# Reading a Designed Interface One Mutation at a Time

The target is the bacterial EndoU nuclease domain-containing protein from Lachnospiraceae.

Target sequence: MLETSYGKSTLNSLKNTENFTDSAIEHIFEGQVNARGKAVGYHYKGIEGTSGNVIPGTESSVNNIGVYKAQVEVNGIPKTANGGFSTFYSKNLSPQQVVDAINEAYSNCELKLGTRNTYQGVANNGMKIDMFLDQSGKIISAFPEE

Starting binder, the first current lead: MSAELRAIKARARRRLAEYFGPDLETSPPARAVYRFIEENDDPRDLYEALDYIDGNTLALFLAREFY

A model of the two together, with the target as the first chain:
């Protein structure tokens, strides 16, 4: 499948990020290596040169709105949480459209029953997005639900 | 397992159960933290997890460790 590719400088030009914590864009679009040396985050594939990469051959089929899951690594370090999987926004969305969808879900999000700390909202296209928020209500991480 | 390590894990499990209540056994975030407590033998990591639970900032821990 031919996919649109974006340069890494796209991350520096994203608009409407005031509801995100300082590290959330990096977390979502590149992933991070945490204090225990483990990979975490990385929920969008399509930007070249990111620290995060999908491990080849691990992508699931996409659902009706293009959401899928795949095993990930960050700077060559594999994620081990959740079986190594992250859930991914549709390849048909640009990075700015992902940010816009997260803001749409954020505007209607509610505490997800049974979690005590996970918020879920719905973007205009019907995509459910799970979020962790800091104590001021800013987005720490946001990832699509399958 | 040392007595100190055993005591830290017991305390962390108890505090986690108090935080999640009836959702402890079914919530994926709860199960992730529970597994972290069970599988991690570094007291510093366990005290760190306790600090997030006691400080009511577990969402940050979840994002930085699992999501």
């Amino acid at each position: 499948m031919l996919e649109t590719s974006y340069g890494k400088s796209t991350l520096n030009s994203l608009k409407n990020t005031e509801n995100f914590t300082d590290s959330a864009i990096e977390h979502i679009f590149e992933g991070q290596v945490n204090a225990r040396g483990k990979a975490v985050g990385y929920h969008y594939k399509g930007i070249e040169g990111t620290s995060g990469n999908v491990i080849p051959g691990t992508e699931s089929s996409v659902n009706n709105i293009g959401v899928y899951k795949a095993q990930v690594e960050v700077n060559g370090i594999p994620k081990t949480a959740n079986g190594g999987f992250s859930t991914f926004y549709s390849k048909n969305l640009s990075p700015q459209q992902v940010v816009d969808a997260i803001n749409e879900a954020y505007s209607n999000c509610e505490l997800k029953l049974g979690t005590r700390n996970t918020y879920q909202g719905v973007a205009n296209n019907g995509m459910k997005i799970d979020m962790f928020l800091d104590q001021s209500g800013k987005i720490i991480s946001a990832f699509p639900e399958e | 397992m040392s007595a100190e390590l055993r005591a830290i894990k017991a305390r962390a499990r108890r505090r986690l159960a108090e935080y999640f209540g009836p959702d402890l056994e079914t919530s994926p975030p709860a199960r992730a933290v529970y597994r972290f407590i069970e599988e991690n033998d570094d007291p510093r990591d366990l005290y760190e997890a306790l600090d997030y639970i006691d400080g009511n900032t577990l969402a940050l821990f979840l994002a930085r460790e699992f999501y």

Every structure and every binding effect described here was computed, not measured in an experiment.

## Lysine in place of Asp23

Asp23 sat on the binder's helix 2, where it lay against the target's Gly114. The mutation swapped a negative side chain for a longer, positive one. The variant was a poorer predicted binder than the current lead, which therefore stayed unchanged. Lys23 still touched Gly114, and the binder's Leu62 picked up a contact with the target's Asn117. Charge is the likely problem: the target's Arg116 is close by in this region, and two positive groups repel.

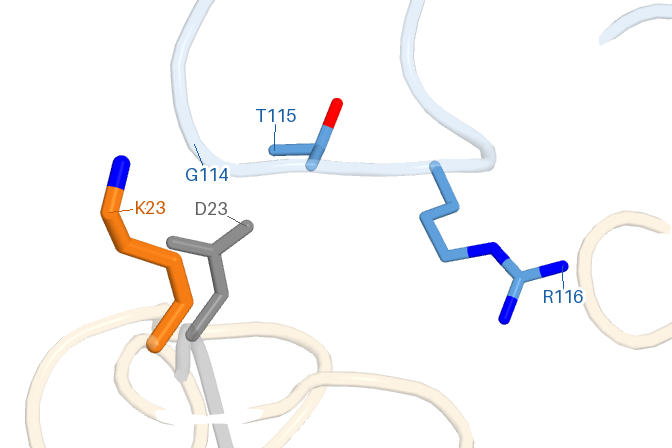
Lysine in place of the binder's Asp23, near the target's Gly114, Thr115 and Arg116, with the old side chain in gray, the new one in orange and the target's residues in blue. Each close-up shows one of several predicted models, with close polar atoms joined by dashes; only those that persist from model to model count as bonds in the text.

## Tryptophan in place of Asp45

On helix 4 of the binder, Asp45 rested against the target's Arg36 and formed a salt bridge with it. Tryptophan is much larger and carries no charge. The modelled interface deteriorated sharply, and the mutation was dropped. The model gave no dependable placement for Trp45, so its contacts cannot be read. A plausible reason is that an uncharged ring cannot replace the salt bridge to Arg36, though its bulk may also have counted against it.

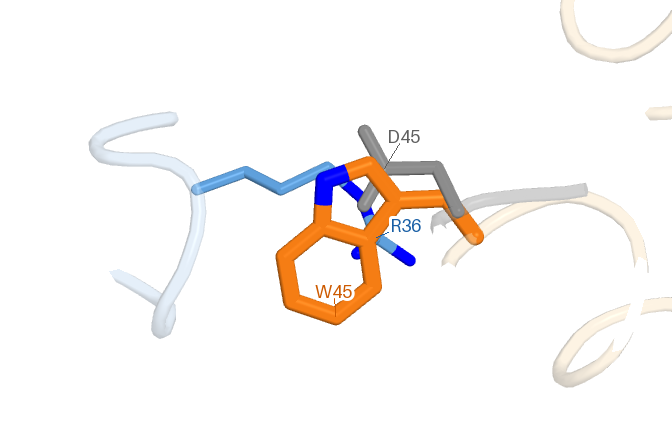
Tryptophan in place of the binder's Asp45, shown with the target's Arg36.

## Methionine in place of Phe66

Phe66 lay near the end of helix 5. Its side chain sat against the target's Ala81, while its backbone hydrogen-bonded to the target's Lys79 and Asn82. Methionine is also nonpolar, but it is flexible and has no ring. This variant scored far below the current lead, which was kept. The new side chain could not be positioned with confidence. The loss of the broad aromatic surface may explain the result, but with no reliable contacts to inspect, that remains tentative.

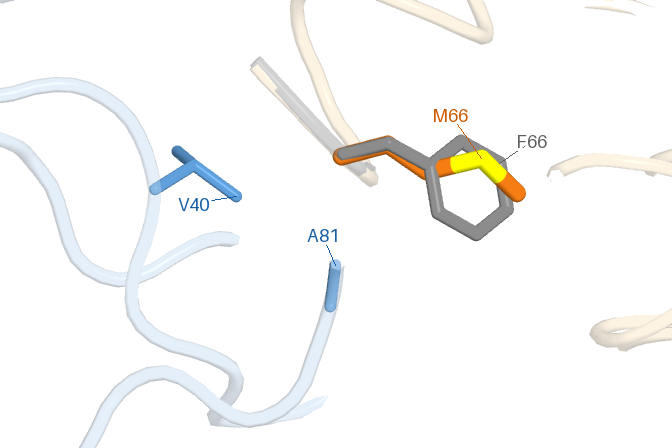
Methionine in place of the binder's Phe66, shown with the target's Val40 and Ala81.

## Arginine in place of Pro29

Pro29, on helix 3, made only marginal contact with the target's Asn117 and Thr118. Arginine brought length and a positive charge. The mutation was predicted to impair binding, and the current lead did not change. This happened despite an apparently rich set of new contacts: Arg29 hydrogen-bonded to the target's Thr118, formed a salt bridge with Asp130 and lay against Phe132. The backbone of the binder's Tyr67 also gained a hydrogen bond with the backbone of the target's Gly41. On the other side of the ledger, Arg29 came close to the target's Lys112, and repulsion between these like charges may have contributed. The contacts alone do not settle the matter.

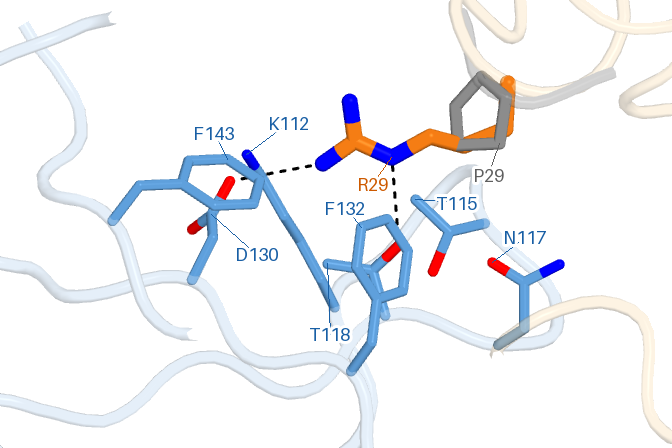
Arginine in place of the binder's Pro29, with the target's Lys112, Thr115, Asn117, Thr118, Asp130, Phe132 and Phe143.

## Alanine in place of Pro22

Pro22 belonged to helix 2 and had no lasting contact with the target. Alanine is smaller and lacks proline's ring. Predicted binding was essentially unchanged, so the current lead was retained. Ala22 made no lasting contact either. The simplest inference is that a side chain that does not engage the target can be trimmed at little cost.

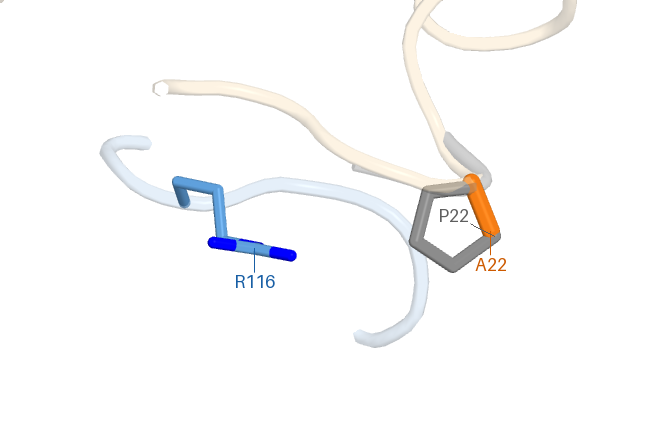
Alanine in place of the binder's Pro22, shown with the target's Arg116.

## Phenylalanine in place of Glu65

Glu65, on helix 5, did two polar jobs: it hydrogen-bonded to the target's Asn34 and formed a salt bridge with the target's Arg36, against which it also rested. Phenylalanine can do neither. It was predicted to diminish binding by a wide margin, and Glu65 stayed in the current lead. No trustworthy position emerged for Phe65. The probable reason is the loss of a negative, hydrogen-bonding group opposite a positive arginine.

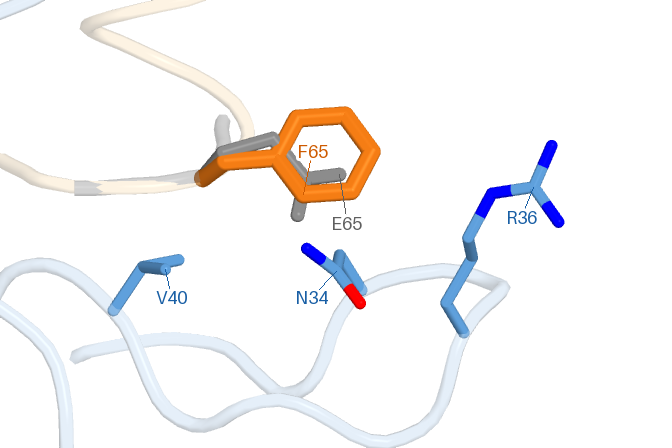
Phenylalanine in place of the binder's Glu65, with the target's Asn34, Arg36 and Val40.

## Phenylalanine in place of Leu58

Leu58 was at the start of helix 5, only grazing the target's Asn117. Phenylalanine kept the nonpolar character but added a bulky, rigid ring. The variant was a much poorer predicted binder, and the current lead carried on without it. The model offered no reliable view of Phe58. Since both residues are nonpolar, size and shape are more likely culprits than polarity.

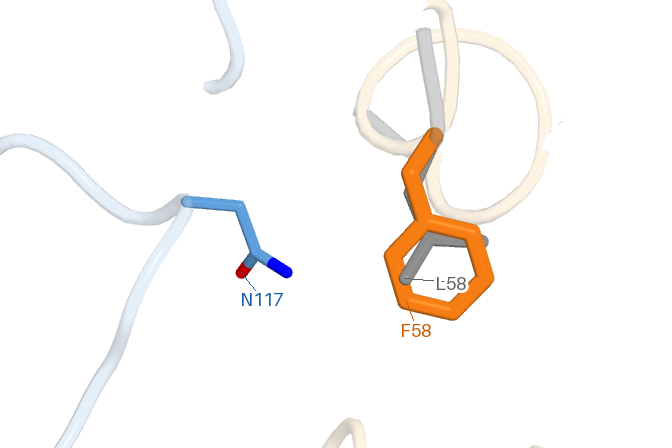
Phenylalanine in place of the binder's Leu58, shown with the target's Asn117.

## Glutamate in place of Tyr19

Tyr19, on helix 1, laid its aromatic side chain against the target's Arg116. Glutamate offered a negative charge instead, which might look attractive opposite an arginine. The modelled interface deteriorated, however, and Tyr19 remained. Glu19 had a backbone hydrogen bond to Arg116, but no salt bridge appeared. Elsewhere, the binder's Leu62 gained contact with the target's Asn117, while Ala63 lost contact with Phe132. Losing the aromatic surface against Arg116 probably cost more than the new charge returned.

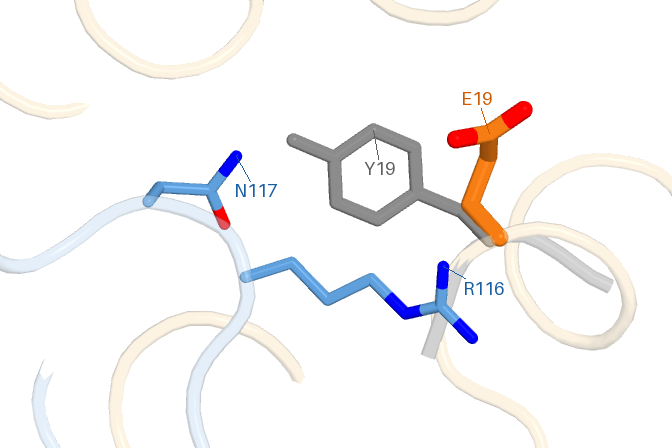
Glutamate in place of the binder's Tyr19, with the target's Arg116 and Asn117.

## Isoleucine in place of Leu62

Leu62, on helix 5, rested against the target's Phe132. Isoleucine has the same number of carbons but branches closer to the backbone. This mutation was predicted to improve binding, so the variant became the current lead. Ile62 kept the contact with Phe132, and the binder's Pro29 now touched that same phenylalanine. A nonpolar side chain of slightly different shape seems to have suited this greasy patch better, perhaps with help from Pro29.

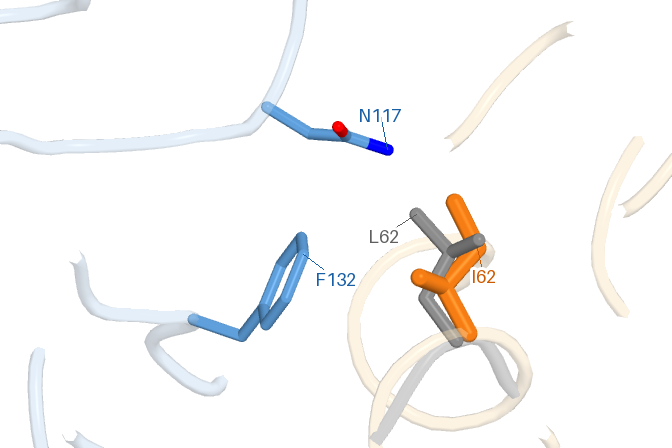
Isoleucine in place of the binder's Leu62, shown with the target's Asn117 and Phe132.

## Phenylalanine in place of Tyr19

In the new lead, Tyr19 lay against the target's Arg116, made a backbone hydrogen bond to it, and hydrogen-bonded to the target's Asn117. Phenylalanine removed only the hydroxyl group. The variant scored far below the current lead, and tyrosine was kept. Phe19 still covered Arg116, and the binder's Phe20 gained contact with Asn117, but both of residue 19's hydrogen bonds were gone. The ring alone was apparently not enough; the polar hydroxyl seems to matter too.

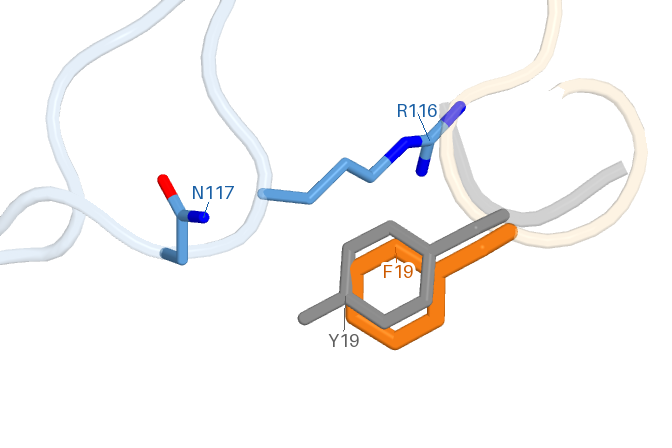
Phenylalanine in place of the binder's Tyr19, with the target's Arg116 and Asn117.

## Aspartate in place of Ala63

Ala63, on helix 5, fitted against two nonpolar target residues, Phe132 and Ile140. Aspartate is larger and negatively charged. The mutation was predicted to impair binding severely, and the current lead held its place. Asp63 had no well-defined position in the model. Placing a charge against a nonpolar surface is usually costly, which is the likely explanation.

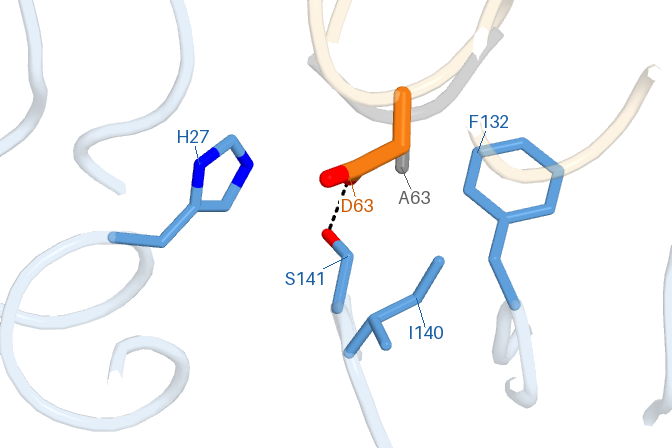
Aspartate in place of the binder's Ala63, with the target's His27, Phe132, Ile140 and Ser141.

## Methionine in place of Leu58

Leu58 still did no more than skim the target's Asn117. Methionine is nonpolar too, but slender and flexible. The variant scored level with the current lead, which was not replaced. Met58 kept the same slight contact. Elsewhere, the binder's Ile62 gained contact with Asn117 and Ala59 lost contact with Phe132. A flexible, nonpolar side chain of similar size is probably easy to accommodate here.

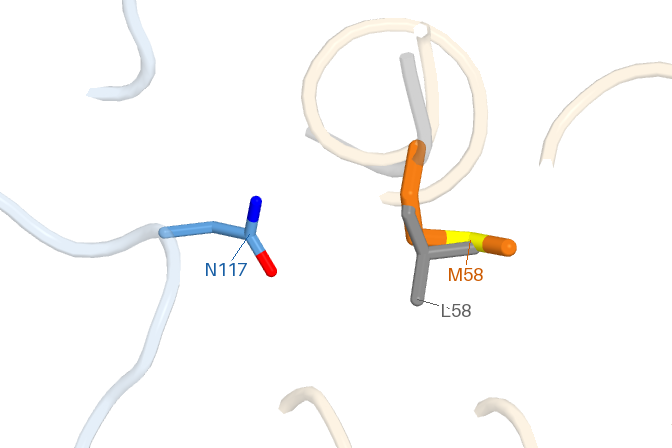
Methionine in place of the binder's Leu58, shown with the target's Asn117.

## Glutamate in place of Ala63

Ala63 was still in contact with the target's Phe132 and Ile140. Glutamate carries the same charge as aspartate on a longer chain. Once more the modelled interface deteriorated greatly, and alanine stayed in the current lead. Glu63 could not be placed convincingly. The extra reach brought no predicted rescue, consistent with a site that disfavors charge, added size or both.

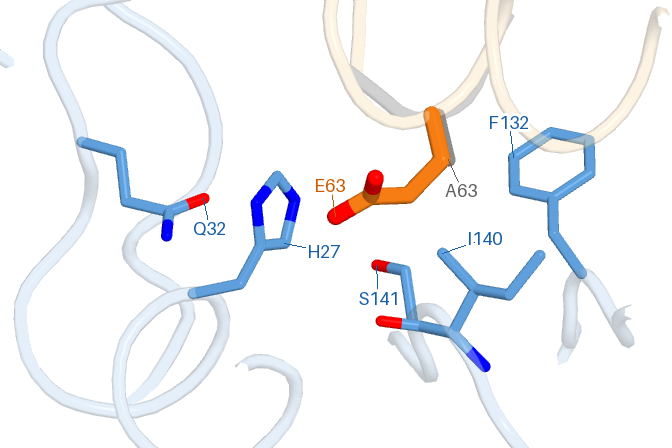
Glutamate in place of the binder's Ala63, with the target's His27, Gln32, Phe132, Ile140 and Ser141.

## Tyrosine in place of Glu48

Glu48, on helix 4, formed a salt bridge with the target's Arg36. Tyrosine replaced its charge with a large aromatic ring. It was predicted to diminish binding strongly, leaving the current lead as it was. Tyr48 found no lasting contact. The binder's Tyr19 also lost its hydrogen bond to the target's Asn117, and Ala59 its contact with Phe132. The salt bridge was lost, but the ring's bulk may be the greater burden.

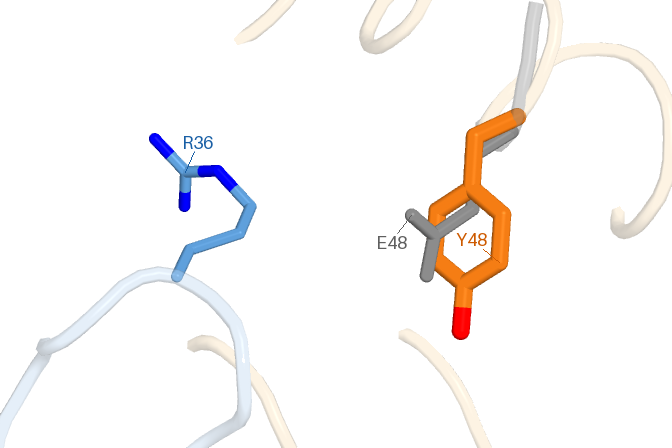
Tyrosine in place of the binder's Glu48, shown with the target's Arg36.

## Tyrosine in place of Phe20

Phe20, on helix 1, lay against the target's Arg116. Tyrosine kept the ring and added a hydroxyl group. The resulting variant was a better predicted binder and became the current lead. Tyr20 preserved the contact with Arg116 and gained a hydrogen bond to the target's Asn117. That added polar contact is the likely source of the gain.

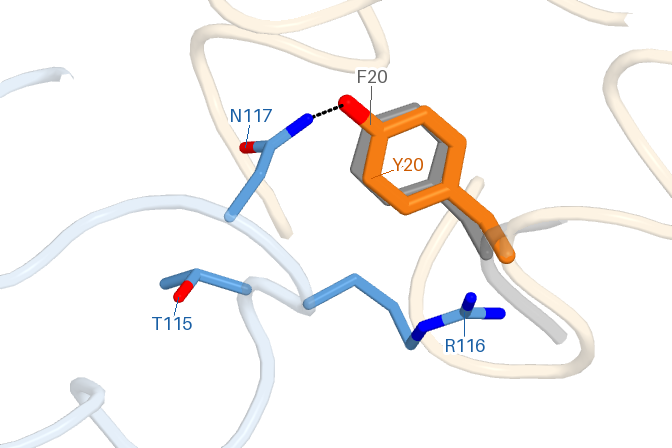
Tyrosine in place of the binder's Phe20, with the target's Thr115, Arg116 and Asn117.

## Aspartate in place of Ser27

Ser27 occupied a loop and came only lightly near the target's Gly114 and Thr115. Aspartate introduced a negative charge. The mutation was predicted to boost binding, and it was carried forward in a new current lead. Asp27 settled against Thr115, while the binder's Asp23 gained a salt bridge with the target's Arg116. More negative charge plausibly suits this neighborhood, although the salt bridge belonged to Asp23, not to the new residue.

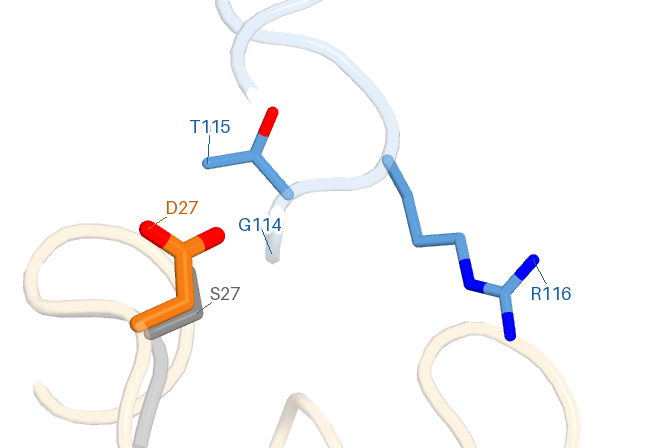
Aspartate in place of the binder's Ser27, with the target's Gly114, Thr115 and Arg116.

## Histidine in place of Asn56

Asn56, in the loop before helix 5, brushed the target's Gln135. Histidine is larger and has an aromatic ring. The variant scored below the current lead and was set aside. His56 touched Gln135 just as lightly, and the backbone of the binder's Tyr67 even gained a hydrogen bond with that of the target's Gly41. Nothing in these contacts explains the decline.

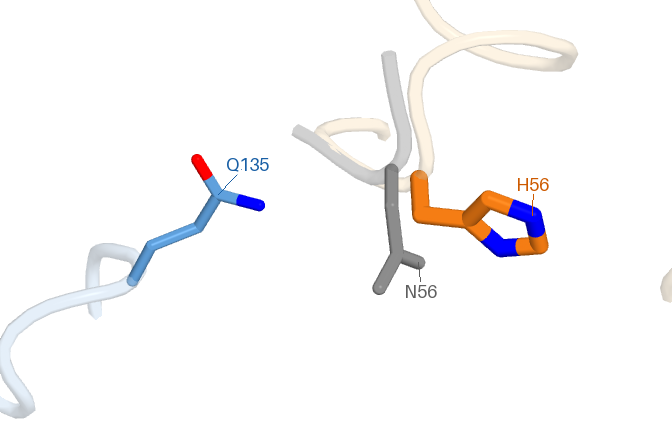
Histidine in place of the binder's Asn56, shown with the target's Gln135.

## Alanine in place of Glu48

Glu48 still held its salt bridge with the target's Arg36. Alanine removed the charge and most of the side chain. Predicted binding stayed about the same, so the current lead was not replaced. Ala48 had no lasting contact with the target. The salt bridge therefore seems to have added little, perhaps because the binder's Asp45 and Glu65 also paired with Arg36.

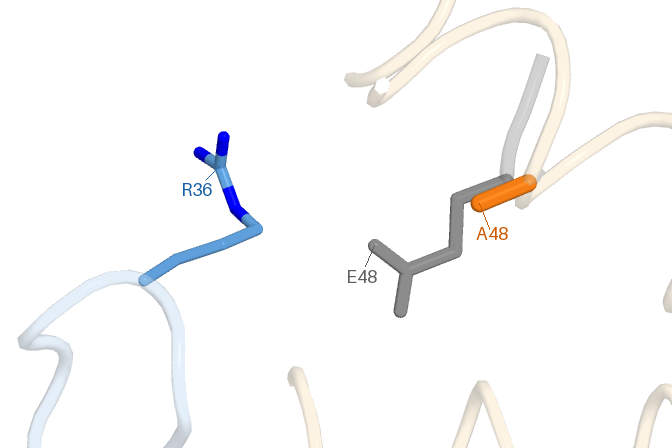
Alanine in place of the binder's Glu48, shown with the target's Arg36.

## The final design

The last current lead was the best design overall. It combined isoleucine at 62, tyrosine at 20 and aspartate at 27, and was a far better predicted binder than the starting design.

Final binder sequence: MSAELRAIKARARRRLAEYYGPDLETDPPARAVYRFIEENDDPRDLYEALDYIDGNTLALFIAREFY

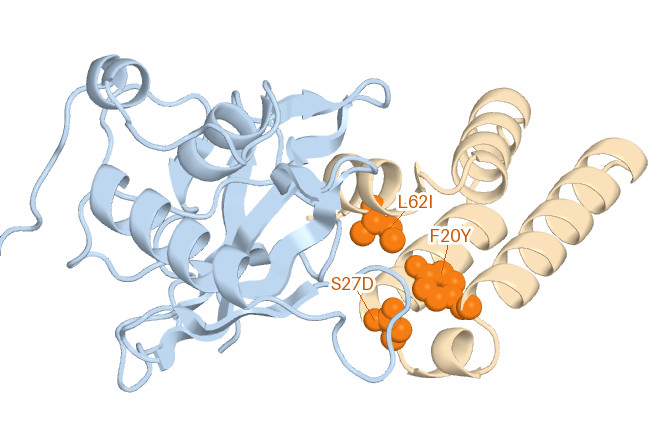
The whole final complex, with the target in pale blue, the binder in pale orange and the side chains that differ from the start as orange spheres.

## What this target wants from a binder

Around the target's Arg116 and Asn117, the predictions favor tyrosine at binder positions 19 and 20, combining a ring with a hydroxyl group. At 19, neither the ring without the hydroxyl nor a negative charge without the ring was enough. Aspartate is favored at 23 and 27, while lysine at 23 should be avoided.

The target's Arg36 calls for negative partners. Asp45 and Glu65 look important, though each was tested only against a large aromatic residue, so lost charge and added bulk cannot be fully separated. Position 48 is more forgiving: alanine served about as well as glutamate, but tyrosine did not.

Helix 5 meets the nonpolar surface of the target's Phe132 and Ile140. There the predictions favor a small, uncharged residue at 63 and isoleucine over leucine at 62. Position 58 accepts leucine or methionine but not phenylalanine, and position 66 favors phenylalanine over methionine beside the target's Ala81.

Finally, more contacts do not guarantee a better prediction. Arginine at 29 gained several and still lost ground, while histidine at 56 fared worse for no visible reason.